Two adjacent lysines on a loop, flanked by helices that mix charged and nonpolar side chains, posed the chemical problem at this site: covering a charge strips away its water, a cost the binder must repay. The target was a KH domain-containing protein from an unclassified Spiroplasma, and the binder was an antibody Fv. All structures and binding effects here came from computation, not experiment.

Target: MMNYINTVKILISPIVKDINNIQIRMLNENDNELEILIMTSDSDLARLIGKKGLIIDSICRLVNVKASREQKRIKVSLEAFNE

Starting design: VH: EVQLQQFGAELVKPGASVKISCKASGYTFADYDIDWVKQSHGKSLEWIGDIFPFDGDTVYNQKFKGKATLTVDKSSSTAYMELRSLTSEDTAIYYCARSGRNGMYHWGQGTSVTVSS VL: DIVMTQSPSSLSVSAGEKVTMSCKSSQSLYDSDYGENYLAWYQQKPGQPPKLLISGASTRASGVPDRFTGSGSGTDFTLTISSVQAEDLAVYYCQNGYKSPYTFGAGTKLELK

Predicted complex (target, then binder):
């Protein structure tokens, strides 16, 4: 089993300030598609989005490089805890 | 709902500076870029630059470097653009817009800047 | 700078007609790593700010009627209005969203008879 949650955690750890207060959850899974939700503080949400959304865009691309080898497609979603 | 509030008009003299504001509401201001766009009467749109309010990271169109300065005040959720050394060529409507990955999704109503003696 | 060329500069059509307008970029707007075209279309009605119609060359923005269709890739893009309504009187702009500066085309003005 590929641990996509651990892959996401590794990618975001150098970006966020409080990795221990971040929850990463699997929302949906079917044969070819997986949705991962990252829940963060408001300030870490901005860090993960980045200018022009480029940080979250890059995270999605890197996760999907791994996922494509297993013929899966990963959707990554971001929310703040108070949303 | 997302709103970007701009004042409608500024009349200024050549050589002066003007600072126009864009007050955001309905979303987390720090999370999204604010873009600024110039539209001269009867002309197309020109992208001036953008600013990411979280950290103040700013990118300018080279054409507007030295003319425009973009800043934000996160405590008031307000973006600012200062235009310096005004000439008649700076007479235009100036828009702010909240941008995402593939475009500018929400626009202010624009501030009309008129430079005349 | 990426130059955005729109044609025609203006169109005069009757309500209910199909309208097609072109946007060409001087460089490709396609990002092969992400598989997307960074091309946006805007509608600007008289006295109003521009409004986003299409992102990613073909994705309609929220609330945009399905008569608006974006297509094309790379350097050649098209906006189509399948059945023009009176409310579609506007200037339509395309924009490079791929590389700074994020340049606009000169616009296509749609007039209704």
């Amino acid at each position: 089993m590929m641990n996509y949650i651990n892959t996401v955690k590794i990618l975001i750890s150098p970006i966020v300030k409080d990795i221990n207060n971040i929850q990463i959850r699997m929302l949906n899974e079917n044969d070819n598609e997986l949705e991962i939700l990252i829940m963060t503080s408001d300030s870490d949400l901005a860090r993960l989005i980045g200018k022009k959304g480029l940080i979250i865009d890059s995270i999605c691309r890197l996760v999907n490089v791994k996922a494509s080898r297993e013929q899966k497609r990963i959707k990554v979603s971001l929310e703040a805890f108070n949303e | 709902e997302v709103q970007l509030q701009q004042f409608g008009a500024e009349l200024v003299k050549p050589g002066a500076s003007v600072k126009i504001s864009c007050k955001a509401s309905g979303y987390t201001f720090a999370d999204y870029d604010i873009d600024w766009v110039k539209q001269s009467h009867g002309k197309s749109l020109e992208w001036i630059g953008d600013i990411f309010p979280f950290d103040g990271d700013t990118v300018y169109n080279q054409k507007f470097k030295g003319k425009a300065t973009l800043t934000v005040d996160k405590s008031s959720s307000t973006a600012y653009m200062e235009l310096r050394s005004l000439t008649s060529e700076d007479t235009a409507i100036y828009y702010c817009a909240r941008s995402g990955r593939n475009g500018m999704y929400h626009w202010g109503q624009g501030t009309s800047v008129t430079v005349s003696s | 700078d990426i130059v955005m060329t729109q044609s025609p500069s203006s169109l005069s059509v009757s309500a209910g007609e199909k309208v097609t307008m072109s946007c060409k970029s001087s460089q490709s707007l396609y990002d092969s790593d992400y598989g997307e075209n960074y091309l946006a279309w805007y509608q600007q009605k008289p006295g109003q700010p521009p409004k986003l119609l299409i992102s990613g060359a073909s994705t309609r923005a929220s609330g945009v009627p399905d008569r608006f269709t974006g297509s094309g890739s790379g350097t050649d893009f098209t906006l189509t209005i399948s059945s023009v309504q009176a409310e579609d009187l506007a200037v339509y702009y395309c924009q490079n969203g791929y590389k700074s500066p994020y340049t606009f085309g000169a616009g296509t003005k749609l007039e209704l008879k």

Numbering is sequential along each chain. Binder residues are marked VH or VL, and unmarked residues belong to the target. Each candidate was made from and compared with the working design, the best so far.

## Candidate 1

Together, VH D35→N, VH V59→A and VL Y102→V lowered predicted affinity. VH D35 had formed a salt bridge with K52, VH V59 had rested against K51, and VL Y102 had grazed K52. The new complex could not be modelled reliably. Lost charge pairing was a plausible cause, but no swap was isolated.

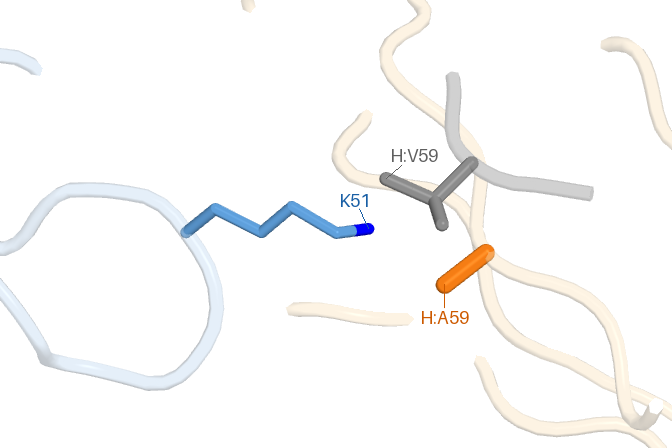
VH V59→A near K51, with the old side chain gray, the new one orange and target residues blue. Here and below, any dashes link polar atoms that lie close in one sampled model; some don't hold up in repeat predictions, and the text doesn't count them.

## Candidate 2

With VH A30→I in CDR-H1, predicted affinity was higher. Alanine had hardly reached A46, whereas isoleucine settled against it, probably burying more nonpolar helix surface. This became the working design.

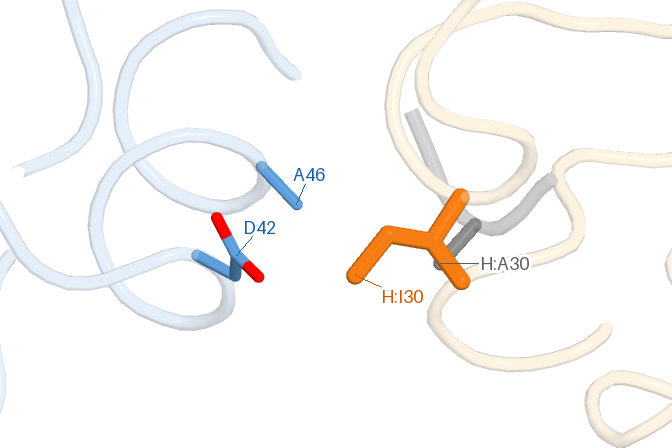
VH A30→I with D42 and A46.

## Candidate 3

VH S99→T in CDR-H3 gave lower predicted affinity and was dropped. Threonine kept the hydrogen bond to K52, but a backbone hydrogen bond between VH R101 and K52 disappeared. The added methyl may have nudged the binder's loop.

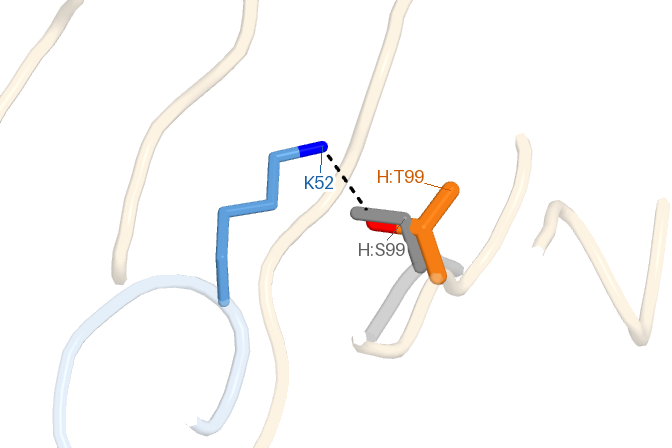
VH S99→T beside K52.

## Candidate 4

After VH D33→Q in CDR-H1, predicted affinity was far lower. Aspartate had formed a salt bridge with K51 and lain against K52, hydrogen bonding to its backbone. The glutamine variant had no dependable placement, so the need for a short, charged side chain remained an inference.

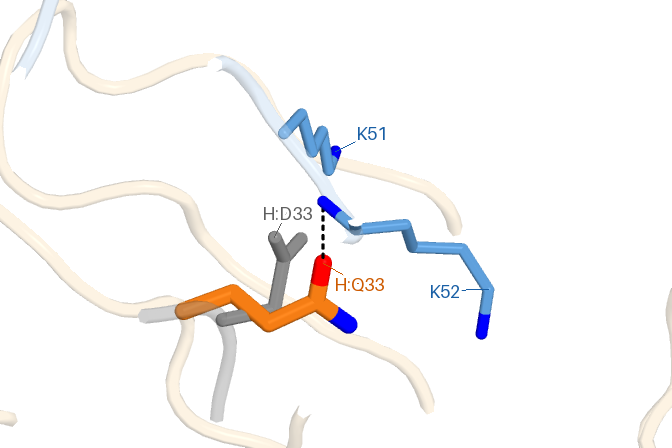
VH D33→Q with K51 and K52.

## Candidate 5

Combining VH D50→N, VH T58→F and VL Y34→L sent predicted affinity much lower. VH D50 had paired with K51 and K52, VH T58 had brushed K51, and VL Y34 had contacted D57, S58 and R61. No trustworthy complex emerged. Neutralizing the acid, adding bulk or removing the ring could each have contributed.

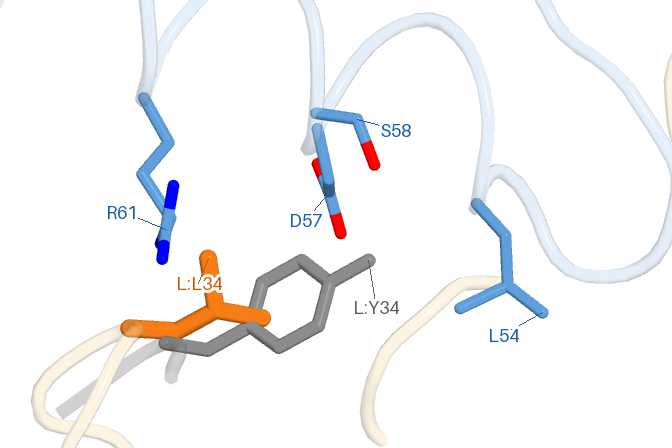
VL Y34→L, overlaid on the earlier pose, with L54, D57, S58 and R61.

## Candidate 6

VH D31→Y in CDR-H1 raised predicted affinity. Aspartate had touched L45 and I49, nonpolar neighbours ill suited to a charge. Tyrosine kept those contacts, added A46 and hydrogen bonded to D42, which VH I30 now also reached. A ring with a polar tip apparently suited this mixed patch, and the swap joined the working design.

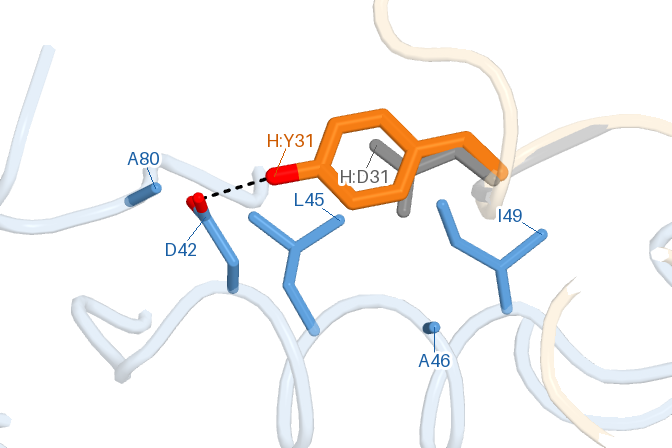
VH D31→Y among D42, L45, A46, I49 and A80.

## Candidate 7

VL Y34→F in CDR-L1 left predicted affinity about level and was not kept. The ring still lay against D57 and R61, while the hydrogen bond to S58 was lost, suggesting that the hydroxyl brought little net benefit.

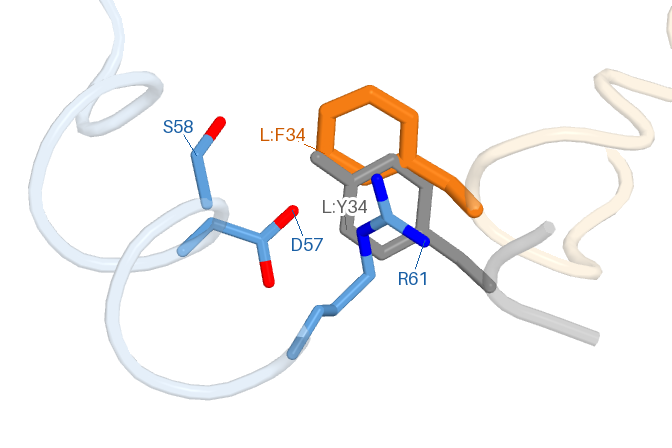
VL Y34→F with D57, S58 and R61.

## Candidate 8

For VH F54→H in CDR-H2, predicted affinity came out lower. Phenylalanine had covered S43, A46 and R47. Histidine stayed against A46 and R47 and hydrogen bonded to S43, but VH R101 lost its backbone bond to K52. The new polar contacts seemingly failed to offset that loss and the less hydrophobic ring.

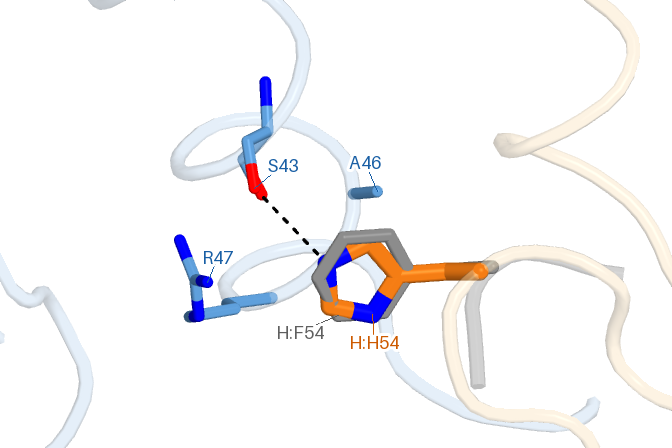
VH F54→H with S43, A46 and R47.

## Candidate 9

VL D33→F in CDR-L1 made no clear difference to predicted affinity. Aspartate had only skimmed R61. Phenylalanine reached S58 and L62, but VL Y34 lost contact with R61, so gain and loss may have cancelled. The working design stood.

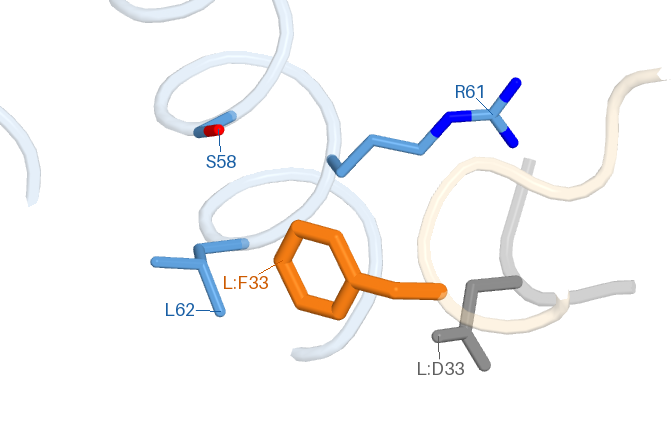
VL D33→F with S58, R61 and L62.

## Candidate 10

With VL D33→L, predicted affinity was essentially unchanged. Leucine found no lasting contact, so giving up aspartate's marginal touch on R61 appeared to cost little. The swap was set aside.

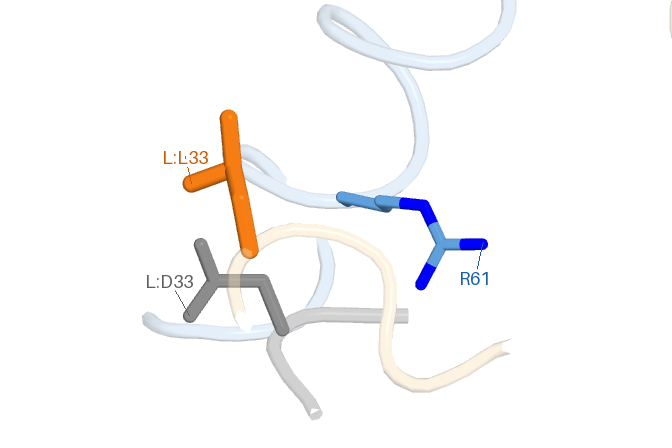
VL D33→L shown with R61.

## Candidate 11

VH D50→E in CDR-H2 lowered predicted affinity sharply. The salt bridges to K51 and K52 survived, but packing moved from K52 to K51. VH D57 gained a salt bridge with K51 while losing its backbone hydrogen bond and packing there. The extra methylene probably disturbed a closely fitted arrangement that charge alone could not preserve.

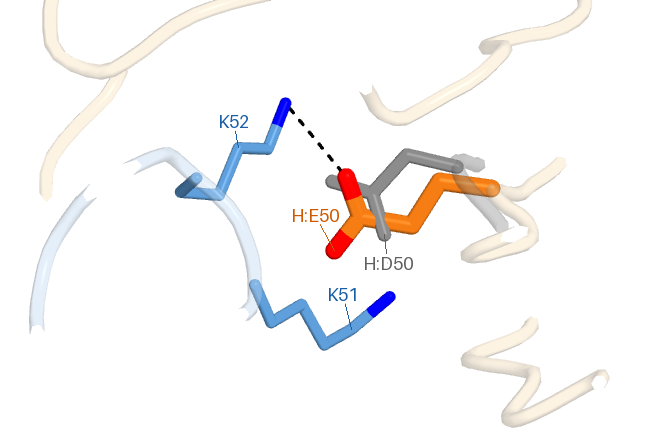
VH D50→E with K51 and K52.

## Candidate 12

Following VH D57→E in CDR-H2, predicted affinity held steady, and the swap was not adopted. Both acids leaned on K51 and made the same backbone hydrogen bond, which may explain why side-chain length mattered little here.

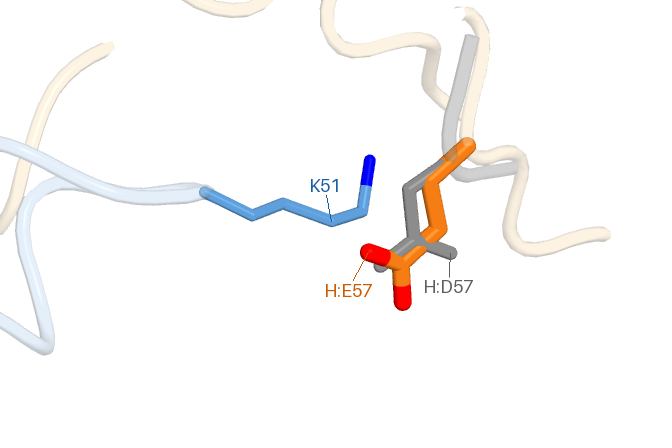
VH D57→E beside K51.

## Candidate 13

VH R101→A in CDR-H3 resulted in far lower predicted affinity. The backbone bond to K52 remained, but packing against L54 and D57 vanished, along with the D57 salt bridge. The long side chain appeared important, although this swap could not separate its bulk from its charge.

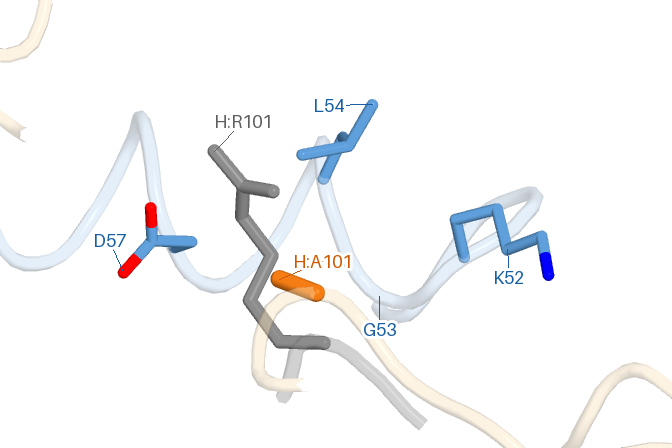
VH R101→A with K52, G53, L54 and D57.

## Candidate 14

When VH F52→S, VH F54→D and VH R101→Q were combined, predicted affinity was much lower. VH F52 had covered G50 and K51, VH F54 the helix around A46, and VH R101 had engaged K52, L54 and D57. The modelled placement was uncertain. Losing aromatic surface and a positive charge plausibly hurt, in unknown proportions.

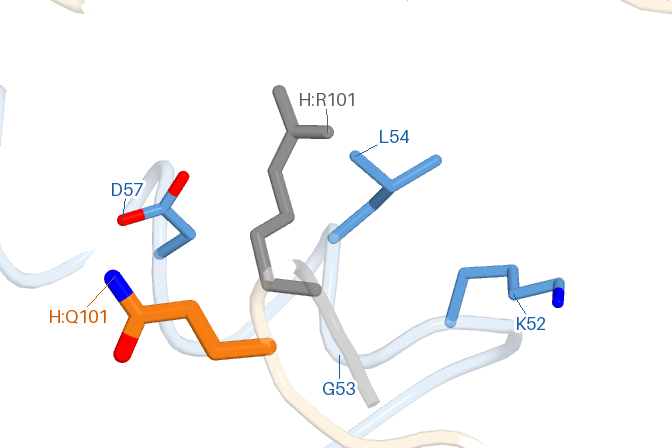
VH R101→Q, overlaid on the earlier pose, with K52, G53, L54 and D57.

## Candidate 15

VH F54→Y drove predicted affinity far lower. Tyrosine retained the contacts with S43, A46 and R47 and added a hydrogen bond to R47, so the contacts did not explain the drop. The cost of desolvating its hydroxyl was one possibility.

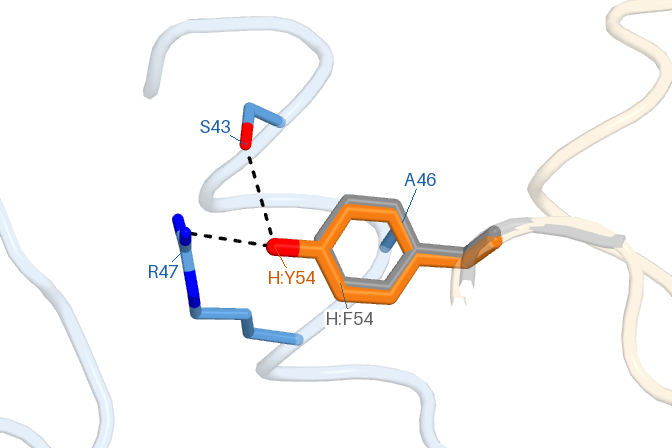
VH F54→Y with S43, A46 and R47.

## Candidate 16

VH G100→T, VL D33→F and VL Y34→F together gave higher predicted affinity, and all were kept. VH T100, like the glycine, scarcely met K52. VL F33 went beyond aspartate's faint R61 contact to cover S58, R61 and L62, with a backbone hydrogen bond to R61. VL F34 gave up R61 and the S58 hydrogen bond, lying against L54, D57 and S58. VH R101 lost its packing and salt bridge with D57.

Neither VL swap had helped alone, and the VH swap was never tried alone. The rings may have cooperated, or threonine may have reshaped CDR-H3.

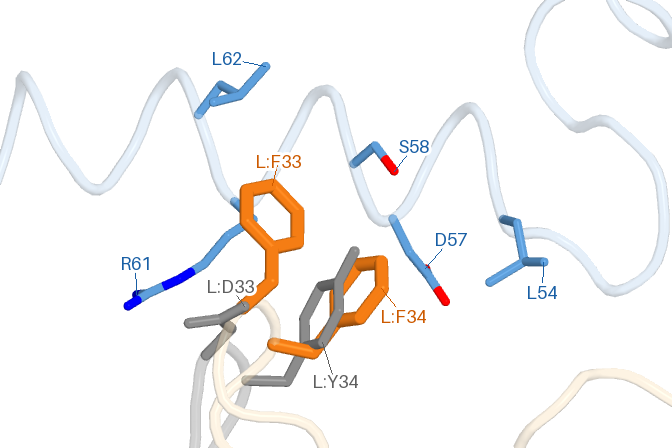
VL Y34→F and VL D33→F with L54, D57, S58, R61 and L62.

## The resulting design

Candidate 16 was the best overall, carrying VH A30→I, VH D31→Y, VH G100→T, VL D33→F and VL Y34→F. Its predicted affinity was far higher than the starting design's, and its interface was modelled with confidence.

Final design: VH: EVQLQQFGAELVKPGASVKISCKASGYTFIYYDIDWVKQSHGKSLEWIGDIFPFDGDTVYNQKFKGKATLTVDKSSSTAYMELRSLTSEDTAIYYCARSTRNGMYHWGQGTSVTVSS VL: DIVMTQSPSSLSVSAGEKVTMSCKSSQSLYDSFFGENYLAWYQQKPGQPPKLLISGASTRASGVPDRFTGSGSGTDFTLTISSVQAEDLAVYYCQNGYKSPYTFGAGTKLELK

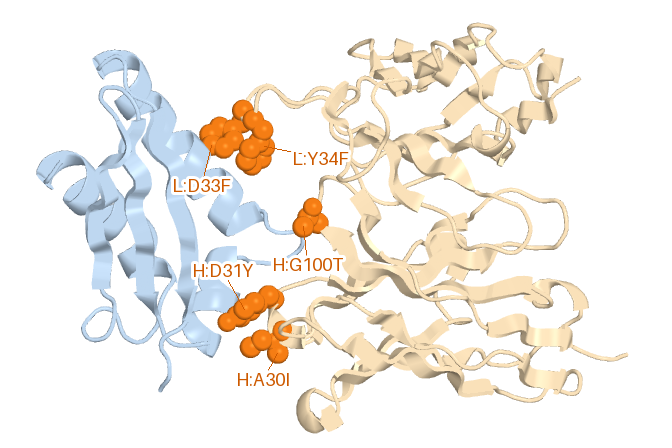
The final complex, with the target pale blue, the binder pale orange and side chains that differ from the start as orange spheres.

## What the target wanted

The predictions favored short acids at VH D33, VH D35 and VH D50 around K51 and K52, although VH D35 was never changed alone. VH S99, VH F52 and the backbone bonds from VH D57 and VH R101 completed the grip on this loop.

On the helices, they favored larger, mostly nonpolar side chains: VH I30, VH Y31 and VH F54 around A46, and VL F33 with VL F34 from L54 to L62, a pair seen only alongside VH T100. VH R101 was preferred over alanine, perhaps for its reach to L54, since the final design did without its salt bridge.

Changes to avoid, by these predictions, were neutralizing the central acids, lengthening VH D50, branching VH S99, truncating VH R101 and putting a more polar ring at VH F54. An added hydrogen bond or salt bridge was no guarantee of higher predicted affinity.